# Replacements at the Archaemetzincin Interface of an 80-Residue Minibinder

His128 is the most distinctive residue of the target site. It is the first histidine of the HExxH motif, which typically holds the catalytic zinc in metalloproteases of this kind. The target was a bacterial archaemetzincin, possibly one domain of a longer protein. Around His128 lay the strand residues Gly87 to Ala89, a nonpolar loop at Gly81 and Leu82, and a mixed surface formed by Phe148, Asn150, Arg153 and Tyr157. None of the proteins described here was made or assayed; structures and binding outcomes alike were computed.

Target sequence: MIALVPVGEIEANILEYLKDSLKVRLAREVVIESELDVPGSAYNPKRNQYYATPIVKSISDSVNGYDKVLGVIDSDLWVPGLNFIFGEAEGIRGKTGIISLSRLRQEFYGLPPDTNLFYERALKEAVHELGHLYGLLHCANPGCVMHFSNSLRDTDYKDSKFCPECVRKLQLQE

The binder was a minibinder of 80 residues. Each design altered the running best, meaning the strongest predicted version up to that point.

Starting binder sequence: QEERPLTLEEAVEKIKEVAKKQGIEFKSEEEVRKIAENLKPVPGGVFIRRSYEFMKKKPNGIRLAHLSQDKDGDWNLNGQ

Folding the sequences together gives this model.
């Protein structure tokens, strides 16, 4: 069973979309958990970003009783050694991950809104981070959700599904 | 025509150059050198000319990150 955890205020529509779509993609029950506060101590005002690592840890400490936990935040994230991230996993085969919605919107780049594109991007990032939590590394197939994204162009090109080889890898781990 | 792999010193310089452009701060030259030593060539993508994957060890696991050159020749550090 997977928990979706809103971190700060998240629109119900994207949460319901992720819940229903992740159930299909991962063949797991998904529940939406109670909202957690965005930890103000994780905010970096020079960056206007949140440090992801302590947020992921806070989610992991607060939410128990699930196989995997995925936080959803609508603020920009970073970690040392990178200038931003779309998501973070607590390592390969970890418990907890997070995705950030802020850079997935056209509005972030000064472009007209596109709700369908936003939802597709969010699903791709969610499946990708959960793929890491279930033991997958990056895939060489550019059409696979587990292929790394250098930019949103790569994300928009790839599918929201695991390729057949990644499906096989997930099944061998069961 | 295949591109040859970056040497260790070329990788160190590329990481420093990209980090400066992206506003990324590393703790030391030693940290940059450790990243460079652990770069593994991986297949690129439709918009990615070449890429090197590295792992950043954490107490509870690893993070996958990439030093990549896009089709326009620009280098980036990314963690997706």
């Amino acid at each position: 069973m997977i928990a979706l955890v809103p971190v700060g205020e998240i629109e119900a529509n994207i949460l319901e979309y992720l819940k229903d779509s992740l159930k299909v993609r991962l063949a797991r029950e998904v529940v939406i958990e109670s909202e957690l506060d965005v930890p103000g101590s994780a905010y970096n005002p020079k960056r206007n970003q949140y440090y992801a690592t302590p947020i992921v840890k806070s989610i992991s400490d607060s939410v128990n009783g699930y196989d995997k936990v995925l936080g959803v935040i609508d603020s920009d994230l970073w970690v040392p050694g990178l200038n931003f991230i779309f998501g973070e996993a607590e390592g390969i085969r970890g418990k907890t991950g997070i995705i950030s919605l802020s850079r997935l919107r056209q509005e972030f780049y000064g472009l007209p809104p596109d709700t369908n594109l936003f939802y597709e991007r969010a699903l791709k990032e969610a499946v990708h981070e959960l793929g890491h939590l279930y033991g997958l590394l990056h895939c060489a197939n550019p059409g696979c959700v587990m292929h790394f994204s250098n930019s949103l162009r790569d994300t928009d090109y790839k599918d929201s599904k695991f390729c057949p080889e990644c499906v096989r890898k997930l099944q061998l781990q069961e | 025509q295949e591109e040859r792999p970056l040497t260790l010193e070329e990788a160190v310089e590329k990481i420093k150059e990209v980090a400066k452009k992206q506003g990324i701060e590393f703790k030391s030259e030693e940290e940059v050198r450790k990243i460079a030593e652990n770069l593994k060539p991986v297949p690129g993508g439709v918009f990615i000319r070449r890429s090197y994957e590295f792992m950043k060890k954490k107490p509870n696991g690893i993070r996958l990150a990439h030093l990549s050159q896009d089709k326009d020749g620009d280098w980036n550090l990314n963690g997706q």

## Q22H

The first design carried one replacement, Q22H, in the binder's first helix. The modelled interaction got weaker, and the starting sequence remained the running best. Gln22 had hydrogen-bonded to target Asn83, and His22 did the same, so the local contact does not explain the loss. Elsewhere, the binder's Arg63 lost its side-chain hydrogen bond to the backbone of Gly87, which may have contributed.

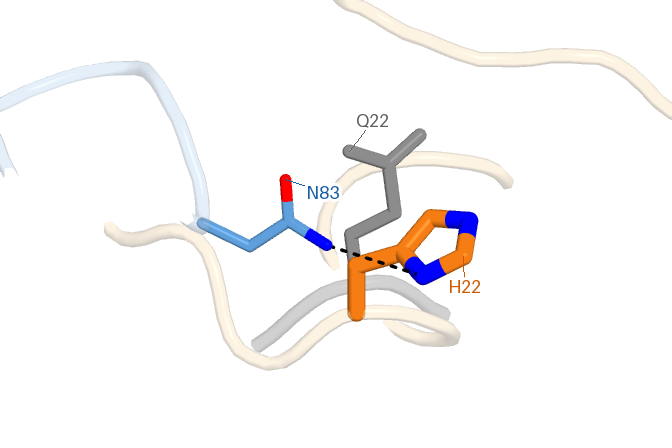
Close-up of Q22H beside target Asn83, with the old side chain in gray, the new one in orange and the target residue in blue. In every panel, a dashed line is a polar contact in that particular model; the text counts only contacts that most of the models share.

## V42E, K58R and Q80V

The second design combined V42E in a loop, K58R in the first strand and Q80V at the C-terminus. The predicted interaction became much weaker, and none of the three was kept. In the running best, Val42 made only slight contact with Phe148, Lys58 formed a salt bridge with Glu88, and Gln80 lay against Phe86 and Ser149. The new complex had no reliable modelled arrangement, so its contacts cannot be read. Arginine preserves lysine's positive charge, whereas valine removes glutamine's polar group, but the design did not separate these effects.

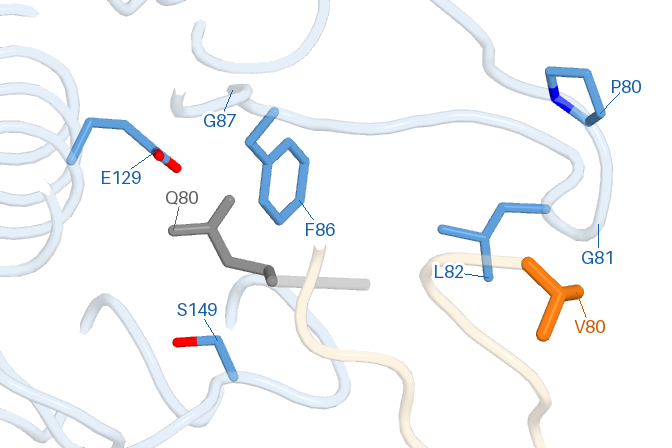
Close-up of Q80V, laid onto the earlier design's pose, near target Phe86, Gly87 and Ser149.

## K56L

K56L was a single replacement in the binder's first strand. With it the modelled interaction got stronger, and Leu56 entered the running best. The Lys56 side chain had hydrogen-bonded to the backbone of Pro80; Leu56 instead packed against Gly81 and Leu82. A plausible reason is that a nonpolar side chain suits Leu82 better than a charged one.

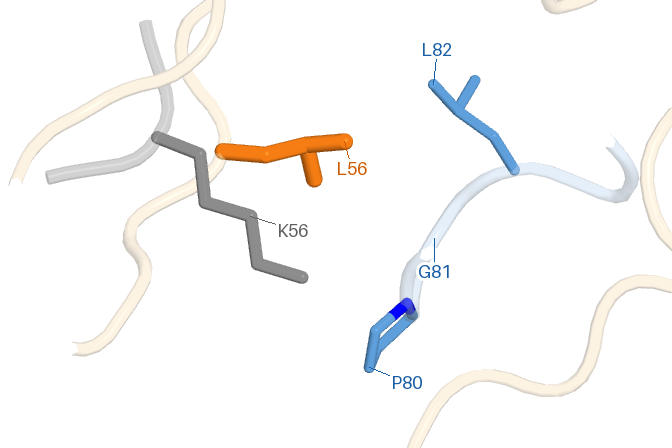
Close-up of K56L beside target Pro80, Gly81 and Leu82.

## P41E, V46P and H66R

This design joined two loop replacements, P41E and V46P, to H66R in the second strand. The predicted interaction was about as strong as before, and the running best stood unchanged. Position 41 had no steady target contact with either residue. Pro46 rested on Pro142 and Tyr157 as Val46 had, and Arg66 stayed against Phe148 as His66 had. Other contacts shifted: Ser68 gained a hydrogen bond to Asn150, while Pro43 lost its contact with Ala140. The net result fits this exchange, though the individual contributions remain unknown.

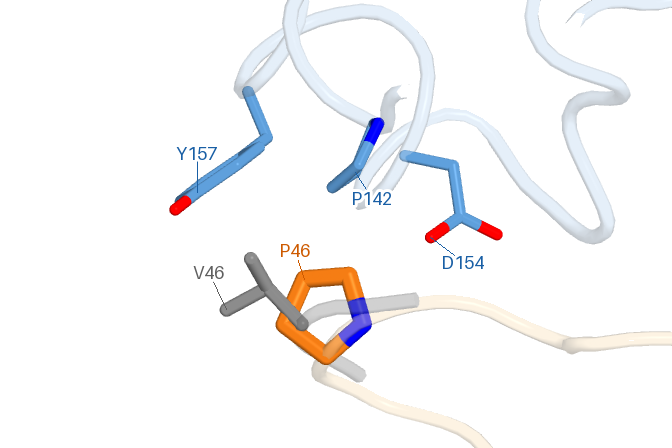
Close-up of V46P beside target Pro142, Asp154 and Tyr157.

## H66I

H66I was tested alone, again in the second strand. The modelled interaction became much weaker, so His66 stayed. Ile66 still touched Phe148, but the neighbouring loop lost contacts: Val46 with Pro142, Phe47 with Tyr157, and a hydrogen bond from the backbone of Gly44 to His147. Isoleucine lacks the polar group of histidine, which may matter here, but the contacts do not fully account for so large a drop.

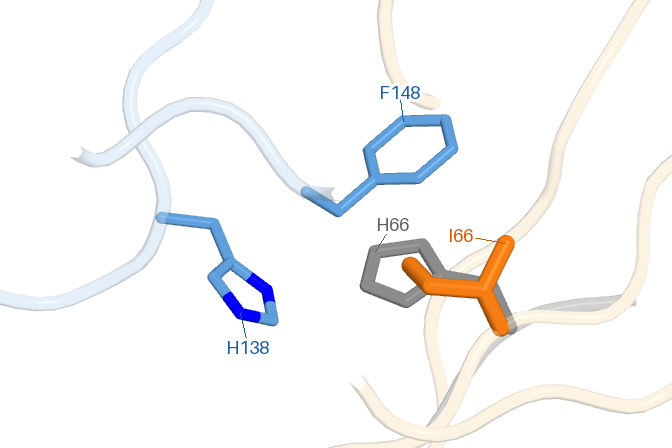
Close-up of H66I beside target His138 and Phe148.

## V46P, H66R and N76S

Here V46P and H66R returned, this time with N76S in the third strand and without P41E. The predicted interaction got stronger, and all three replacements were carried forward. Pro46 and Arg66 again kept their predecessors' contacts, with Pro142 and Tyr157 and with Phe148 respectively. Asn76 had lain against Asn150, while Ser76 had no steady contact. Ser68 again gained a hydrogen bond to Asn150, a possible compensation. Because this design both added N76S and omitted P41E, the gain cannot be assigned to either difference.

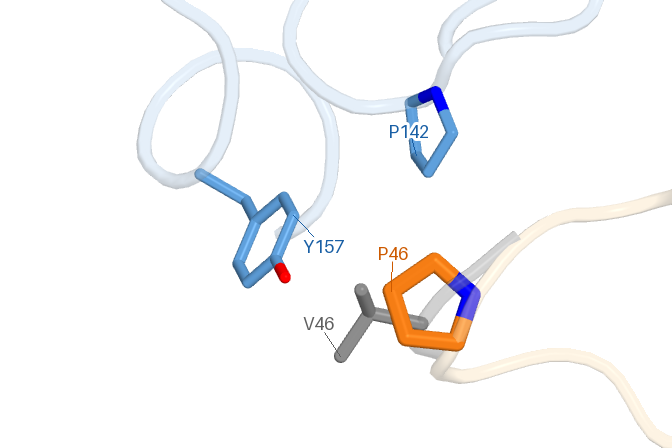
Close-up of V46P beside target Pro142 and Tyr157.

## R4E

R4E reversed a charge in the binder's N-terminal loop. The modelled interaction was essentially unchanged, and Arg4 stayed in the running best. Neither Arg4 nor Glu4 had a steady contact with the target, which fits the neutral result.

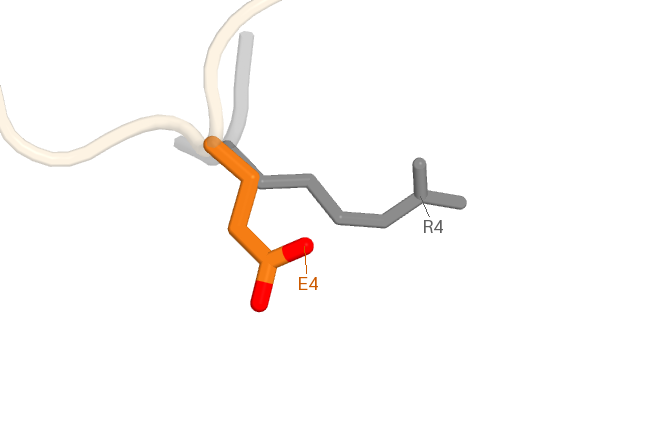
Close-up of R4E, where no target residue is close enough to be drawn.

## R4E, G44H and M55E

R4E was then combined with G44H in the loop facing His147 and M55E in the first strand. The predicted interaction got stronger, and all three replacements joined the running best. Positions 4 and 55 had no steady target contact before or after, and His44 only grazed Pro142 and His147. Nearby, Pro43 came to rest on Ala140, and the backbone of Gly45 hydrogen-bonded to His147. Since R4E alone had been neutral, the improvement probably depended on G44H, M55E or the combination; a better-placed loop is one possible reason.

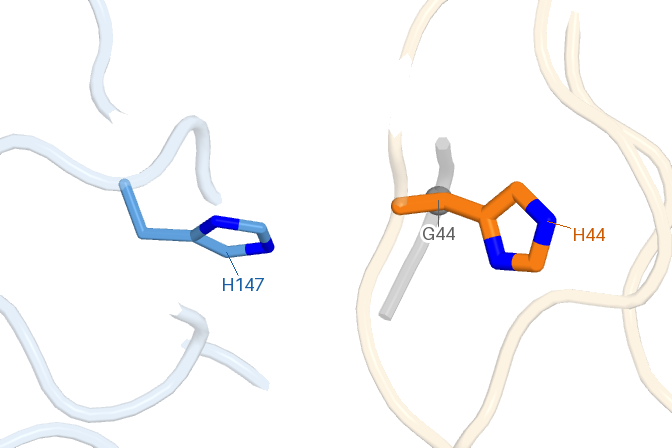
Close-up of G44H beside target His147.

## I24V, F47N and K58H

This design placed I24V and F47N in two loops and K58H in the first strand. The modelled interaction became much weaker, and the running best was retained. Val24 kept Ile24's contacts with Gly81, Leu82 and Asn83. Phe47 had packed on Arg153, Asp154 and Tyr157, but Asn47 reached only Arg153. His58 lost Lys58's salt bridge with Glu88 and touched Val79 instead. Loss of the aromatic ring and of the salt bridge are both plausible causes, not separated here.

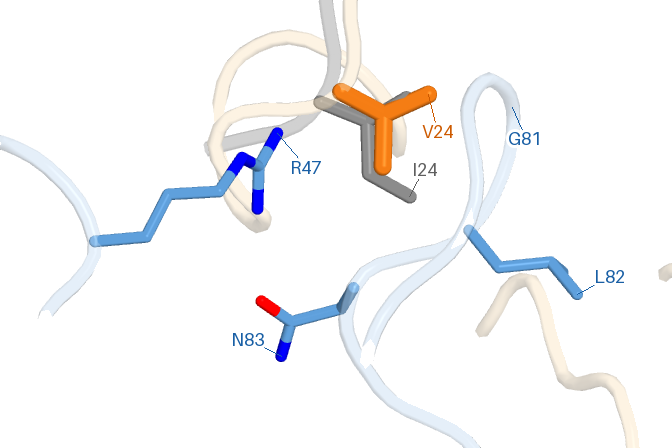
Close-up of I24V beside target Arg47, Gly81, Leu82 and Asn83.

## F47M, L64D and L77F

F47M changed the loop again, while L64D and L77F altered the second and third strands. The predicted interaction was much weaker, and no replacement was kept. Before the change, Phe47 packed on Arg153, Asp154 and Tyr157; Leu64 lightly touched His138, and Leu77 lightly touched Leu82 and Asn83. The model gave no dependable placement for the new complex, so no new contacts can be described. Methionine is nonpolar but not aromatic, and aspartate puts a charge where leucine had been; either could have hurt.

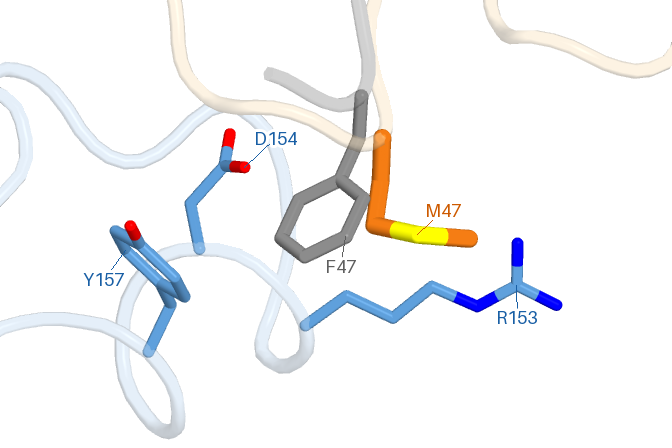
Close-up of F47M beside target Arg153, Asp154 and Tyr157.

## I24Y, K58N and G79M

I24Y, K58N and G79M changed a loop, the first strand and the C-terminal loop. Together they left the modelled interaction much weaker, and the running best did not change. Tyr24 touched Pro80 and Gly81 but gave up Leu82 and Asn83. Asn58 lost the salt bridge with Glu88, as expected for an uncharged side chain. Met79 gained contacts with Val79, Leu82, Ile85 and Glu88, where Gly79 had made only slight ones. Added contact at position 79 therefore did not rescue the combination.

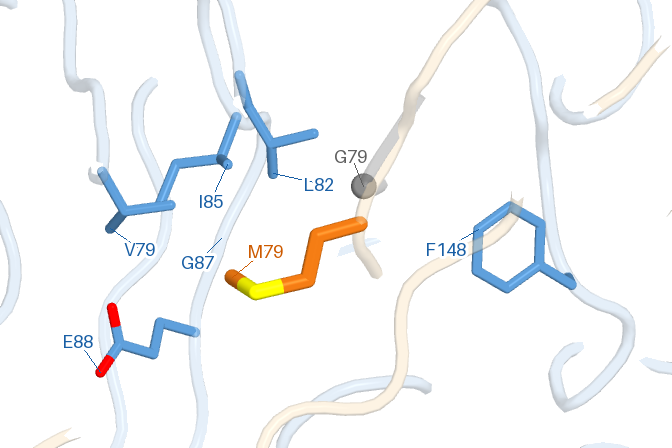
Close-up of G79M near target Val79, Leu82, Ile85 and Glu88.

## I24S, H44N and Q80E

I24S and H44N altered two loops, and Q80E altered the C-terminal residue. The predicted interaction got weaker, though the fall was not among the largest, and the running best was kept. Ser24 lost the contact with Gly81 but hydrogen-bonded through its side chain to the backbone of Asn83. Asn44 only brushed His147, much as His44 had. Glu80 gained hydrogen bonds to His128 and His138 but lost Gln80's bond to Glu125. Serine's smaller, more polar side chain may suit the Leu82 region less well, although the design did not isolate it.

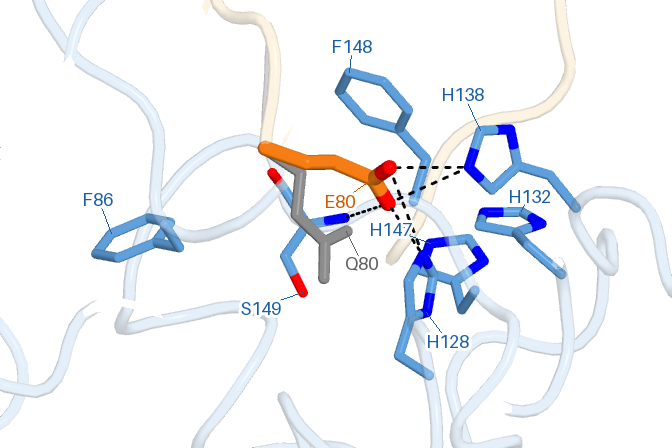
Close-up of Q80E near target Phe86, His128, His138 and Ser149.

## I24E, P43Y and G79S

All three replacements here, I24E, P43Y and G79S, lay in loops. The modelled interaction became much weaker, and none was adopted. Glu24 formed a salt bridge with Arg47 and kept Ile24's packing. Tyr43 touched more of the target than Pro43, including His138 and His147, and Ser79 rested on Leu82. Elsewhere, Arg63 lost its side-chain hydrogen bond to the backbone of Gly87. These mostly favourable local contacts do not explain the result.

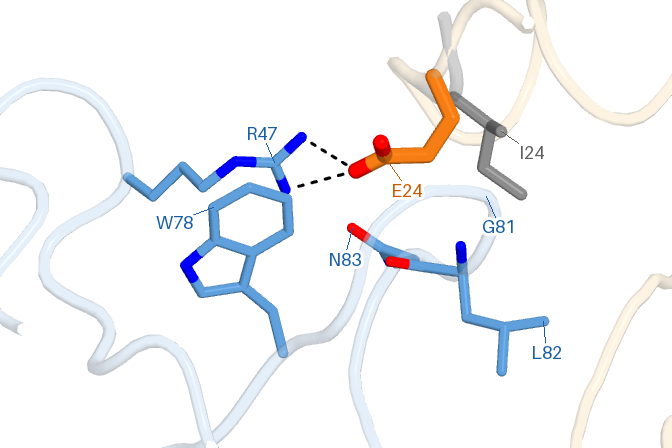
Close-up of I24E near target Arg47, Gly81, Leu82 and Asn83.

## F26W, L56M and R63H

F26W sat in a loop, L56M in the first strand and R63H in the second. The predicted interaction fell sharply, and the running best survived. Trp26 still rested on Gly81, and Met56 still packed on Gly81 and Leu82. Arg63, however, had formed a salt bridge with Glu88 and a side-chain hydrogen bond to the backbone of Gly87; His63 had neither and only skimmed Leu82. Losing that ionic contact is the likeliest explanation, though not an isolated one.

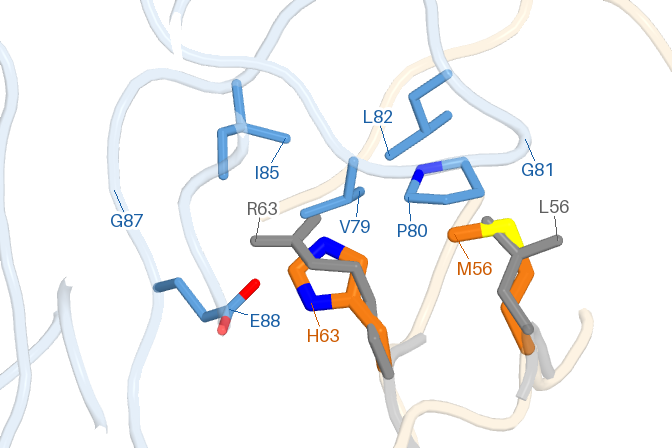
Close-up of R63H and L56M near target Gly81, Leu82, Gly87 and Glu88.

## F47H, R66W and G79E

This design joined F47H and G79E, both in loops, to R66W in the second strand. The modelled interaction was much weaker, and no change was carried forward. Phe47 had packed on Arg153, Asp154 and Tyr157, Arg66 on Phe148, and Gly79 had lightly touched Leu82 and Phe148. The new complex could not be placed with confidence, so the cause stays open; one candidate is the loss of arginine's positive charge at position 66.

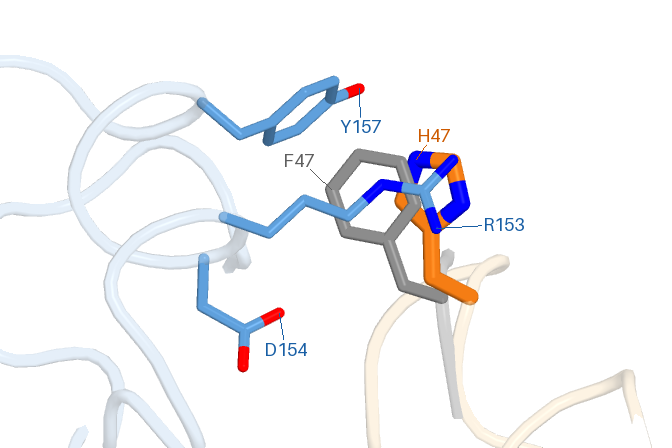
Close-up of F47H, laid onto the earlier design's pose, beside target Arg153, Asp154 and Tyr157.

## F47R

F47R tested the loop position by itself. The predicted interaction became much weaker, and Phe47 was retained. Phe47 had packed on Arg153, Asp154 and Tyr157, whereas Arg47 of the binder touched only Arg153. Two positive charges lay close together there, and their repulsion is a likely reason for the loss.

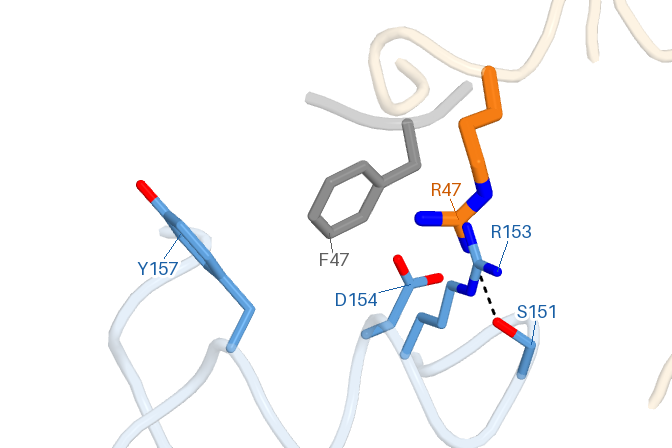
Close-up of F47R beside target Ser151, Arg153, Asp154 and Tyr157.

## F47Y, S51N and L77I

F47Y was accompanied by S51N in the first strand and L77I in the third. The modelled interaction got weaker, and the running best remained in place. Tyr47 kept Arg153 and Tyr157 but lost Asp154. Asn51 and Ile77 made only light contacts, as Ser51 and Leu77 had. Tyrosine keeps the ring but adds a polar hydroxyl, which may suit this spot less well, though the other two replacements could also have contributed.

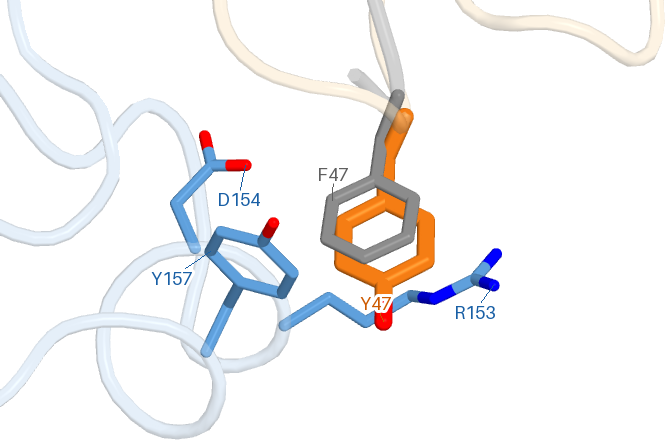
Close-up of F47Y beside target Arg153, Asp154 and Tyr157.

## The final design

The overall best was the design that had joined R4E, G44H and M55E to the earlier K56L, V46P, H66R and N76S. Its predicted interaction was much stronger than that of the starting binder.

Final binder sequence: QEEEPLTLEEAVEKIKEVAKKQGIEFKSEEEVRKIAENLKPVPHGPFIRRSYEFELKKPNGIRLARLSQDKDGDWSLNGQ

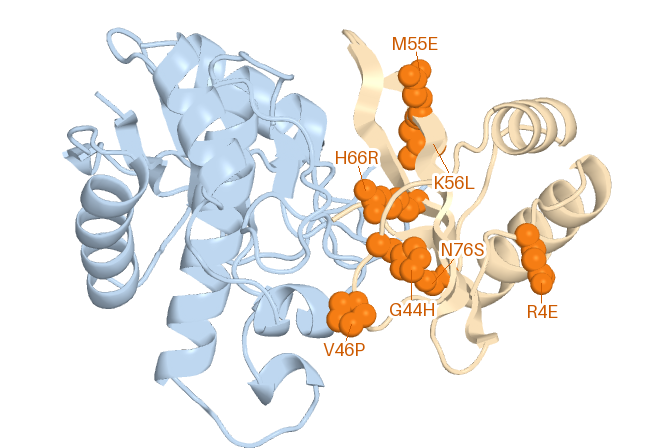
The whole final complex, with the target in pale blue, the binder in pale orange and the side chains that differ from the start as orange spheres.

## What this target wants from a binder

The predictions favored a nonpolar side chain at position 56, where leucine beside Gly81 and Leu82 outperformed lysine in a direct comparison. Ile24 served the same region; valine, tyrosine, serine and glutamate there all appeared in weaker designs, but always with other replacements.

Position 47 favored phenylalanine against Arg153, Asp154 and Tyr157. Arginine alone was much weaker, which argues against positive charge beside Arg153. Asparagine, methionine, histidine and tyrosine also appeared only in weaker combinations.

Near Glu88, the predictions favored keeping Lys58 and Arg63, whose positive charges matched the target's negative one. Designs that changed either were much weaker, though never through that change alone. At position 66, beside Phe148, arginine was accepted within a stronger combination, while isoleucine alone in place of the earlier histidine was much weaker.

Gln22 was favored over histidine near Asn83, and Gln80, with its several hydrogen bonds, was best left alone, although its variants were never isolated. Gly79 likewise had no successful substitute, even when a larger side chain added contacts. The broader lesson is to match charge and polarity to the target first, and not to assume that more contacts mean stronger predicted binding.